Mutations in a minibinder against a putative 2-succinyl-6-hydroxy-2,4-cyclohexadiene-1-carboxylate synthase

The target is a putative 2-succinyl-6-hydroxy-2,4-cyclohexadiene-1-carboxylate synthase from the Terrabacteria group.

Target sequence: MKITVNSQKYYIEQKGKGTPTWLLLHGFMGSHHDFDQISEQLPGQVLVPDLLGHGQSSCSHHQHDYQMERQAADLASLLEQLQVKQVILVGYSMGGRLALDFALRYPDLVQALVLESSTAGIADKMARQKRIEHDEQQAQQLENESFSRFVDYWESLPLFDSQKHLPTNIQQKIREQRLRQDPQALAASLRGMGTGSMPNLWKQLPQLTCPTTLLTGKLDAKFNKLTSQMKELIPKAQRYVLSGAGHNLHLEKPELYVLQLLQVFARTMQAK

Starting binder sequence: EDKEIDEDDLIEQLEEISKEFLKIYKKNFSSGSMSSEERRKLFKAFEDFLSVALDLLKKVDKKNE

Predicted starting complex, target first:
């Protein structure tokens, strides 16, 4: 379905019915299709939006439209129009950064939070500036160079090395989905909500009020360290490290990922 | 000696058990008779089952490393 918020159209894939309501947020260059295998296995209603600049949603080329505050407000409006009062919020990577920001701004809308391979931003000022510069270089590549070459570069990043063992037809399907994206919108997304450009949320982590689950792959050393640090600051946090997985857990270990989500579901259903 | 445990098969079995639990839950809610305390106890048992199962998978992984 498509819903208009602040002159932007959002495509939302909806599966199932009843309670709970899940909201699943994909990563950079992703879409609602990234959760197809997961959403069928979850009880209740599952909402999987195409985030701004992705999939079948609006492809704004203005970086201001991608600021975390703005996108969090858009998600809150989407839930209001759907008459959804609370969600189990699940976010992967970029979608996890948005999910964390949303849970801090709209705590009454979040029944439970699941962060897959996600960070709270960058606390160190010099590292933050260096990341902004790196994201600007990637945005310029998206705007000025062959998009298929950018996708080649993206898929070659060490962060995704564990995915090279997936069946080739799965890797090709993901690549084809990436190639359908709008590179101008992706560039605007990097500039507006990149890890360097987003708010530094580290000092706000103690203010999270909902139960929070941190998921990371054993092969993802960077995010293992980050999620361990986040766990120390989040009051109601549990952290799980999935064997045999790198950065994208729902792609690399979908059955184990579903079991982790069902544990969150069971915990949530106890609270009334 | 420790390679006798098929981790992927264990994960698949745990997924199947979880599906059966959800079917039982849906059936009982269609009949409409479960109290709030019974519901809490049922989902606590389910959470504990998943917690123990996931912890056992960690131990299998450590032995296979």
């Amino acid at each position: 379905m498509k819903i208009t918020v602040n002159s932007q159209k959002y495509y939302i894939e909806q599966k199932g019915k009843g309670t709970p309501t899940w909201l699943l947020l994909h990563g950079f260059m992703g879409s609602h299709h990234d959760f197809d295998q997961i959403s069928e296995q979850l009880p209740g209603q599952v909402l999987v939006p195409d985030l701004l600049g992705h999939g079948q949603s609006s492809c704004s080329h203005h970086q201001h439209d991608y600021q975390m505050e703005r996108q969090a407000a858009d998600l809150a409006s989407l839930l209001e129009q759907l008459q959804v009062k609370q969600v189990i919020l699940v976010g992967y990577s970029m979608g996890g950064r948005l999910a964390l920001d949303f849970a801090l701004r709209y705590p009454d809308l979040v029944q439970a939070l699941v962060l897959e391979s996600s960070t709270a931003g960058i606390a160190d000022k010099m590292a933050r500036q260096k990341r902004i510069e790196h994201d600007e270089q990637q945005a310029q590549q998206l705007e000025n160079e062959s998009f298929s070459r950018f996708v080649d570069y993206w898929e070659s990043l060490p962060l995704f090395d564990s995915q090279k063992h997936l069946p080739t037809n799965i890797q090709q399907k993901i690549r084809e989905q990436r190639l359908r994206q709008d590179p101008q919108a992706l560039a605007a997304s990097l500039r507006g909500m990149g890890t360097g450009s987003m708010p530094n949320l580290w000092k706000q982590l103690p203010q999270l009020t909902c139960p929070t689950t941190l998921l990371t792959g054993k092969l993802d050393a960077k995010f293992n360290k980050l999620t361990s640090q986040m766990k120390e600051l989040i009051p109601k946090a549990q952290r799980y490290v999935l064997s045999g997985a790198g950065h994208n857990l729902h792609l690399e270990k979908p059955e184990l990922y579903v079991l982790q989500l069902l544990q969150v579901f069971a915990r949530t259903m106890q609270a009334k | 000696e420790d390679k006798e445990i098929d981790e992927d098969d264990l994960i698949e079995q745990l997924e199947e058990i979880s599906k059966e639990f959800l079917k039982i839950y849906k059936k009982n809610f269609s009949s409409g008779s479960m109290s709030s305390e019974e519901r809490r106890k049922l989902f606590k048992a389910f959470e504990d089952f998943l917690s123990v199962a996931l912890d056992l998978l960690k131990k299998v992984d450590k032995k296979n490393e």

All structures and binding outcomes described here are computed predictions, and none has been measured.

1. Glu65Asp shortens the binder's last residue, which forms a salt bridge with target Lys218. The variant is level with its parent, the starting design, by the score and is not kept. Asp65 has no steady target contact, so this terminal salt bridge appears to contribute little.

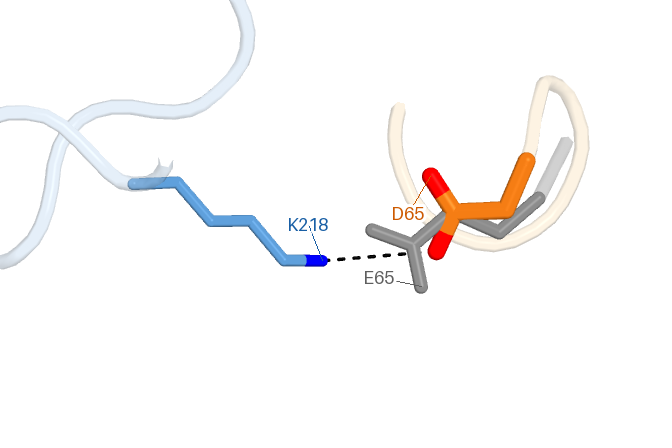
Glu65Asp beside target Lys218, with the old side chain in gray, the new one in orange and target residues in blue. Only one of the repeated predictions is pictured each time, with dashes for its possible hydrogen bonds; a bond that most other predictions lack is treated as absent in the text.

2. Phe46Tyr adds a hydroxyl to a ring in the binder's second helix that packs against target Ala266. The score does not separate the variant from the parent, which stays. Tyr46 rests on the same alanine, and the hydroxyl finds no polar partner on the target.

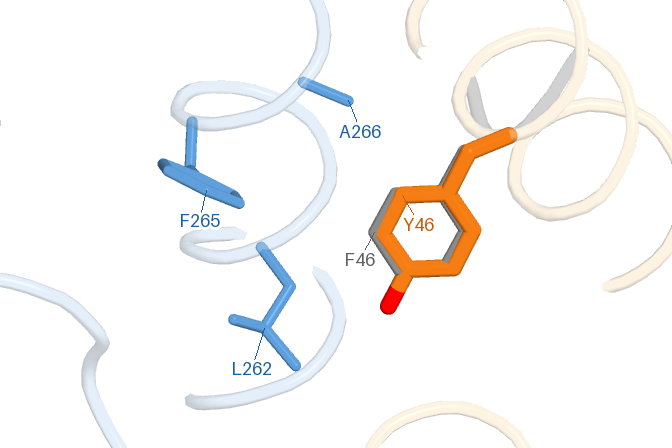
Phe46Tyr with target Leu262, Phe265 and Ala266.

3. Leu54Phe enlarges a second-helix residue that touches target Gln260. This variant is superior by the score and becomes the parent. Phe54 reaches target Tyr240, Leu256, Leu259 and Gln263 as well as Gln260. Elsewhere, binder Asp8 gains a salt bridge with target Lys253, and binder Glu47 gains packing and a backbone hydrogen bond with target Gln263. The larger ring probably covers a partly hydrophobic patch that leucine leaves unfilled.

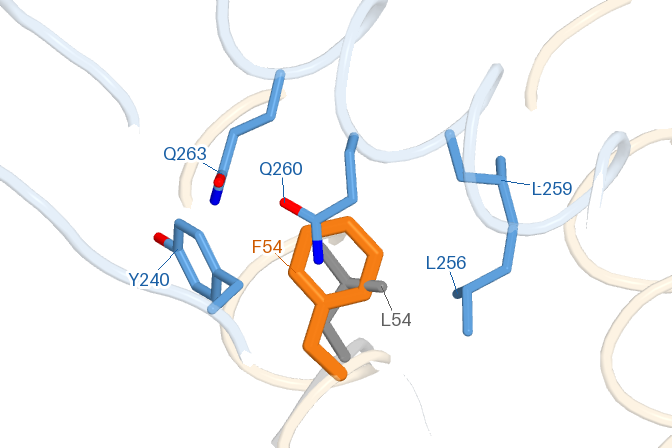
Leu54Phe with target Tyr240, Leu256, Leu259, Gln260 and Gln263.

4. Phe43Leu and Glu47Asp are made together in the second helix. Phe43 packs on target Phe265, Ala266 and Met269 and has a backbone hydrogen bond to Gln270. Glu47 contacts target Gln263, forms a salt bridge with Arg267 and hydrogen-bonds to Gln270. By the score the pair is superior, and both mutations are carried forward. Leu43 packs on all four partners of the old ring, without the backbone bond. Asp47 keeps its partners and exchanges packing on Gln263 for a further hydrogen bond to it. Binder Tyr25 now meets target Phe265, while binder Leu22, Arg40 and Phe46 lose their packing on target Phe265, Gln270 and Ala266, respectively. The smaller side chains may seat the helix better, but their separate contributions are unknown.

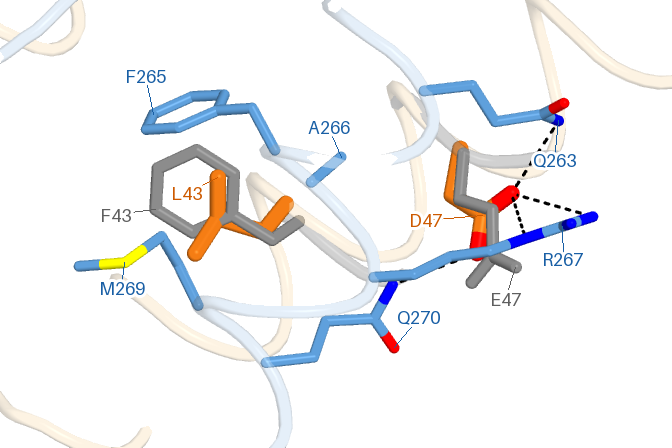
Phe43Leu and Glu47Asp with target Gln263, Phe265, Ala266, Arg267, Met269 and Gln270.

5. Leu57Glu places a charge at a second-helix position that only grazes target Leu256. The result is inferior by the score, and Leu57 stays. Glu57 lies at the fringe of target Ser243 and Leu256. Such marginal contacts do not explain the loss, although a carboxylate may be costly beside a hydrophobic patch or may disturb the binder's own packing.

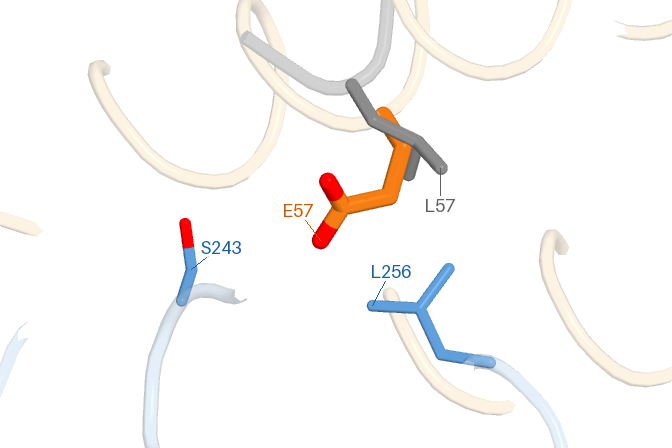
Leu57Glu with target Ser243 and Leu256.

6. Arg40His replaces a second-helix residue in marginal contact with target Gln270. The variant scores on a par with the parent and is set aside. His40 packs on Gln270 and hydrogen-bonds to its backbone, which suggests that added contact at this edge is worth little.

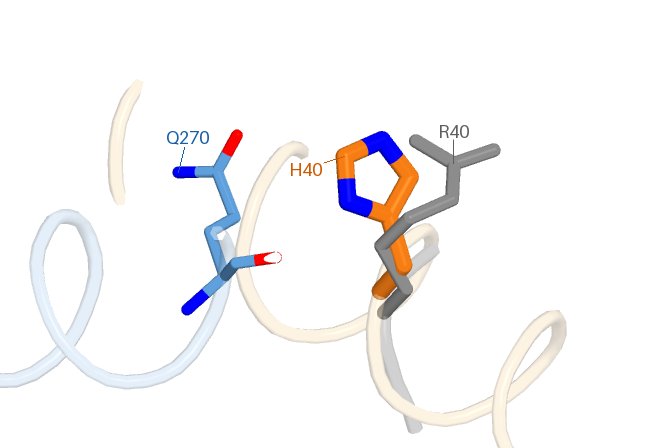
Arg40His with target Gln270.

7. Val52Ile adds one carbon to a second-helix residue with no steady target contact. The score is essentially unchanged, and the parent stands. Ile52 also stays clear of the target, as expected of a conservative change outside the interface.

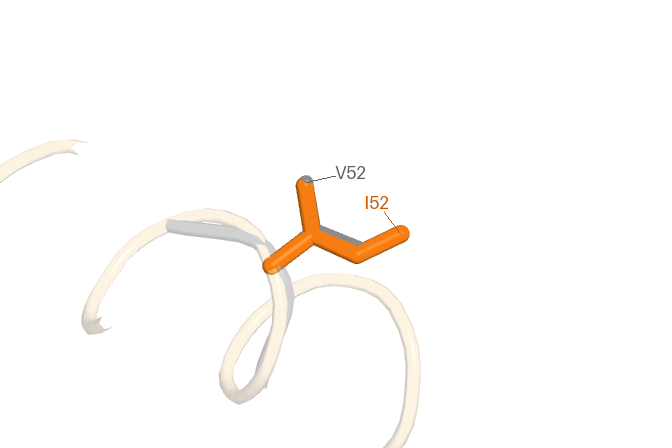
Val52Ile, with no target residue near enough to be drawn.

8. Lys44Ser removes a long, charged side chain in the second helix that packs on target Gln270. Variant and parent are comparable by the score, so Lys44 is retained. Ser44 only brushes Gln270, while binder Arg40 now packs on it and may compensate.

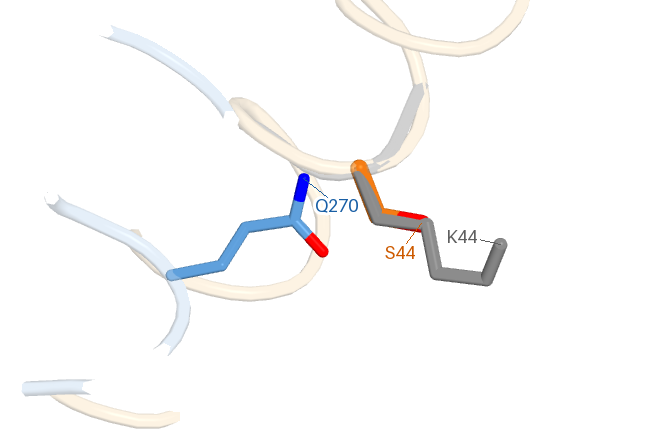
Lys44Ser with target Gln270.

9. Leu14Ile is combined with Asp47His. Leu14, in the first helix, packs on target Leu259, and Asp47 holds the salt bridge to target Arg267 and hydrogen bonds to Gln263 and Gln270. The combination is far inferior by the score and is discarded. The binder adopts a different pose, in which Ile14 still touches Leu259 but His47 has no steady target contact. Loss of the carboxylate and its polar network is a plausible cause, though Leu14Ile may share the responsibility.

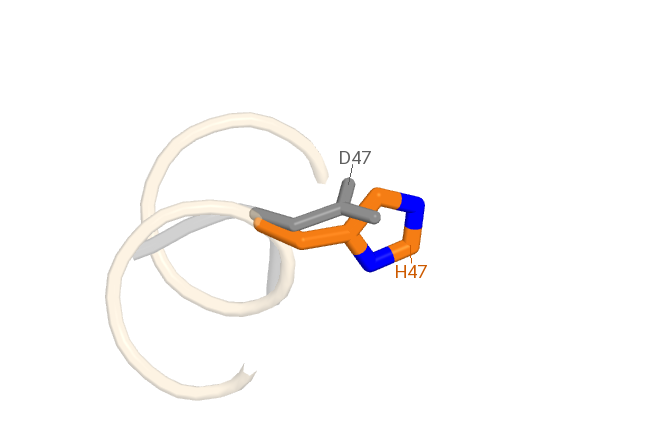
Asp47His, with the parent superimposed on the variant's pose and no target residue near enough to be drawn.

10. Glu1Phe and Phe46Met alter the binder's first residue, which has no steady target contact, and the ring that in this parent packs on target Leu262. No real difference appears in the score, and neither mutation is kept. Phe1 remains unengaged, while Met46 touches target Leu262, Phe265 and Ala266. Binder Leu22 gains target Phe265 and binder Leu50 gains target Leu259, but binder Leu14 loses Leu259 and binder Arg39 loses its hydrogen bond to the backbone of target Lys272. These gains and losses may cancel.

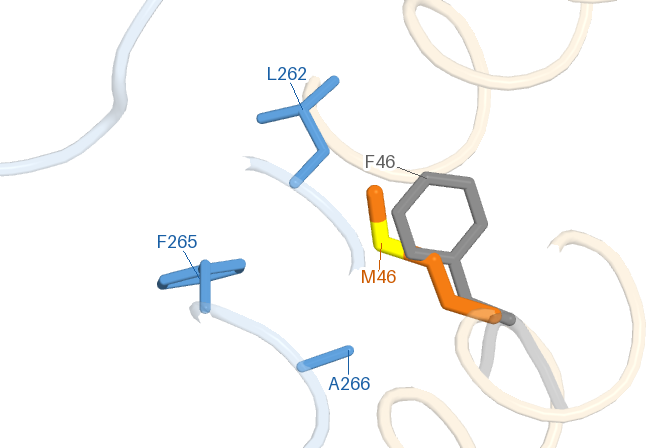
Phe46Met with target Leu262, Phe265 and Ala266.

11. Leu14Arg and Tyr25Lys introduce positive charges in the first helix, where Leu14 packs on target Leu259 and Tyr25 on target Phe265. The score places this variant far below the parent, which is retained. The binder cannot be placed on the target with confidence, so new contacts cannot be assigned. Charged side chains are probably poor partners for these two hydrophobic residues, but the effect of each mutation is unresolved.

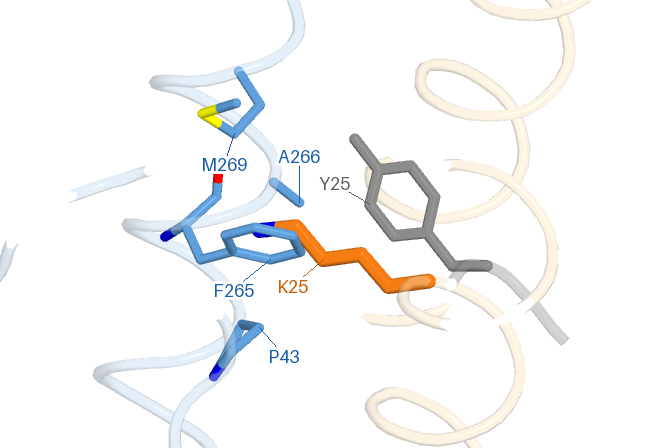
Tyr25Lys, with the variant superimposed on the parent's pose, near target Pro43, Phe265, Ala266 and Met269.

12. Ile11Glu is paired with Glu65Asp. Ile11, in the first helix, packs on target Glu255, and Glu65 forms the salt bridge with target Lys218. The variant proves inferior by the score and is dropped. Glu11 gives up the packing for a salt bridge with target Lys253, and Asp65 this time keeps the bridge to Lys218. Because Glu65Asp alone is neutral in the starting design, Ile11Glu is the likelier cause, perhaps because it replaces nonpolar packing with a negative charge near Glu255.

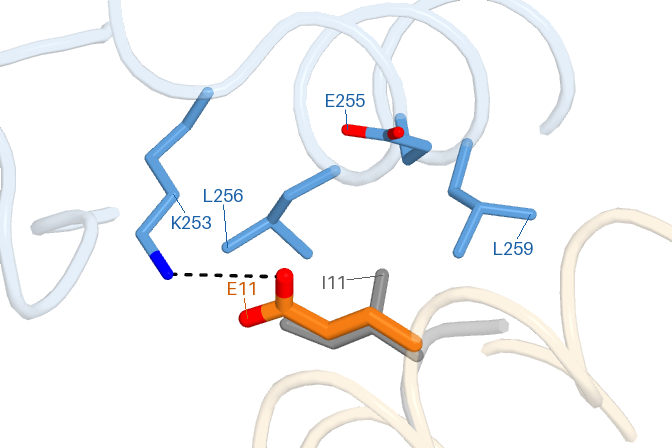
Ile11Glu with target Lys253, Glu255, Leu256 and Leu259.

13. Arg40Ser and Phe54His change two second-helix residues. Arg40 barely reaches target Gln270, whereas Phe54 in this parent covers target Leu256, Leu259, Gln260 and Gln263. By the score the variant is inferior, leaving the parent in place. Ser40 is as marginal as the arginine. His54 hydrogen-bonds to Gln260 and packs on it and Leu259, but loses Leu256 and Gln263. The smaller, more polar ring probably covers the patch less well, although the two mutations are not tested separately.

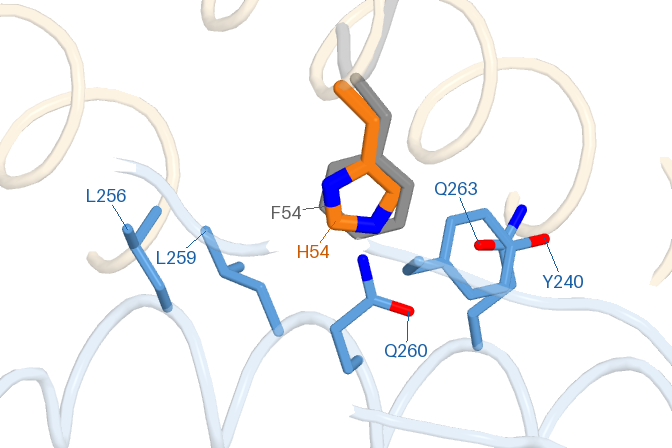
Phe54His with target Tyr240, Leu256, Leu259, Gln260 and Gln263.

14. Glu15Gly and Asp61Val remove one acidic residue from each helix. Glu15 packs on target Glu255 despite their like charges, and Asp61 forms a salt bridge with target Lys218 and packs on Ser243. This pair is far inferior by the score and is not adopted. The pose changes, and neither new residue holds a steady target contact. Glycine may destabilize the first helix, and valine cannot pair with the lysine, so either could outweigh any relief of charge repulsion.

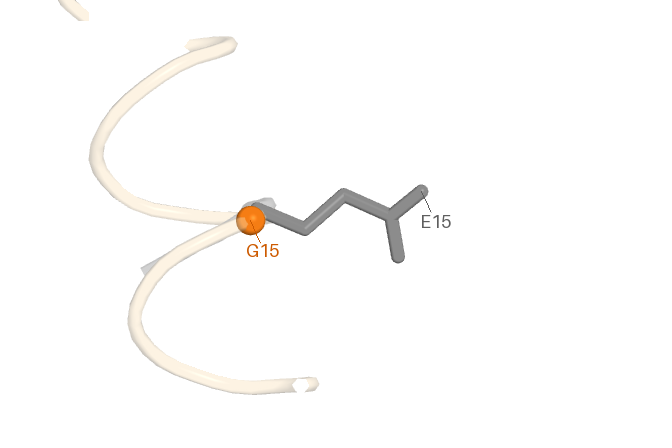
Glu15Gly, with the parent superimposed on the variant's pose and no target residue near enough to be drawn.

15. Ile11Val and Lys44Leu replace residues that pack on target Glu255 and Gln270, respectively. The parent stays, as the variant is far inferior by the score. No reliable pose is predicted. Valine may reach the target less well, and leucine may be ill suited to a polar edge where serine is tolerated, but the known contacts do not account for so large a loss.

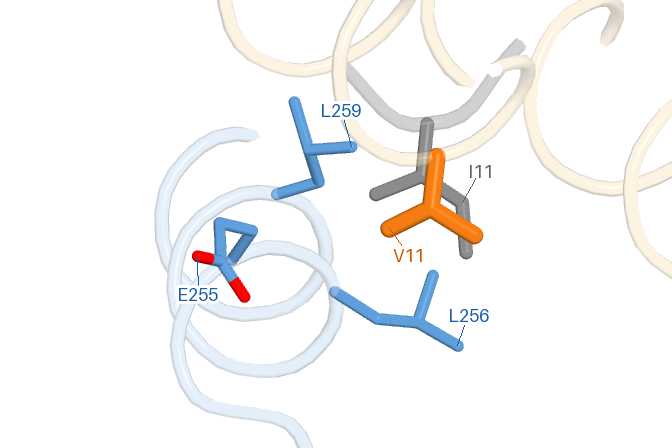
Ile11Val, with the variant superimposed on the parent's pose, near target Glu255, Leu256 and Leu259.

16. Leu43Tyr and Ser51Asp both lie in the second helix. Leu43 packs on target Phe265, Ala266, Met269 and Gln270, and Ser51 hydrogen-bonds to target Gln263. The score marks the variant as far inferior, and it is discarded. Tyr43 keeps all four partners, and Asp51 keeps the hydrogen bond and adds a salt bridge with target Arg267. Binder Tyr25 gains packing on target Pro43 and a hydrogen bond to the backbone of target Thr19, while binder Arg39 loses its bonds to the backbone of target Met269 and Lys272. These contacts do not clearly explain the drop, though crowding by tyrosine or repulsion between binder Asp51 and Asp47 is possible.

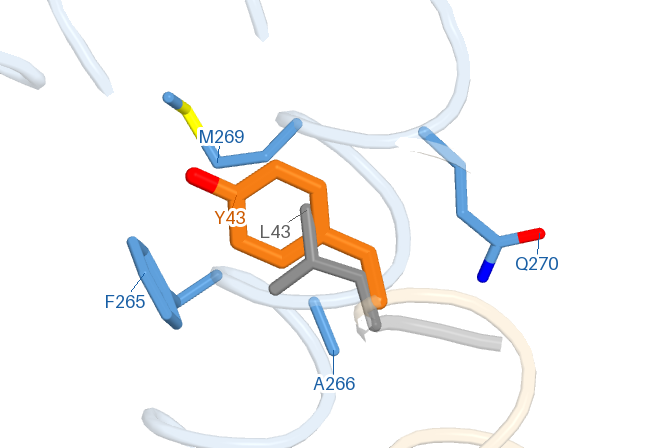
Leu43Tyr with target Phe265, Ala266, Met269 and Gln270.

The best design overall is variant 4, which carries Phe43Leu, Glu47Asp and Leu54Phe. It is far superior to the starting design by the score, and its interface is predicted with confidence.

Final binder sequence: EDKEIDEDDLIEQLEEISKEFLKIYKKNFSSGSMSSEERRKLLKAFDDFLSVAFDLLKKVDKKNE

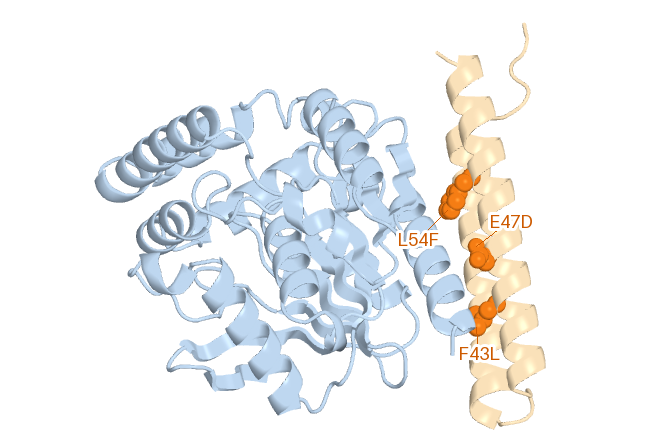
The final complex, with the target in pale blue, the binder in pale orange and the side chains that differ from the start as orange spheres.

The predictions favor a binder that covers the nonpolar face of the target's C-terminal helix and satisfies the polar residues alongside it. The clearest preference is for a large hydrophobic ring at binder position 54, over target Leu256, Leu259, Gln260 and Gln263. Leucine at binder position 43, against target Phe265, Ala266 and Met269, is favored together with aspartate at 47, which links target Gln263, Arg267 and Gln270.

In the best model, binder Ile11, Leu14, Leu22, Tyr25, Phe46 and Leu50 supply further packing, Ser51 bonds to target Gln263, Arg39 to the target backbone, and Asp61 to target Lys218. Binder positions 1, 40, 44, 46, 52 and 65 each accept at least one substitution with no predicted gain or loss.

The predictions disfavor glutamate at binder position 57. On the weaker evidence of paired mutations, they also disfavor charges at 11, 14 or 25, histidine at 47 or 54, and the combinations Glu15Gly with Asp61Val, Ile11Val with Lys44Leu, and Leu43Tyr with Ser51Asp. An added hydrogen bond or salt bridge does not by itself improve predicted binding, least of all where it replaces hydrophobic packing.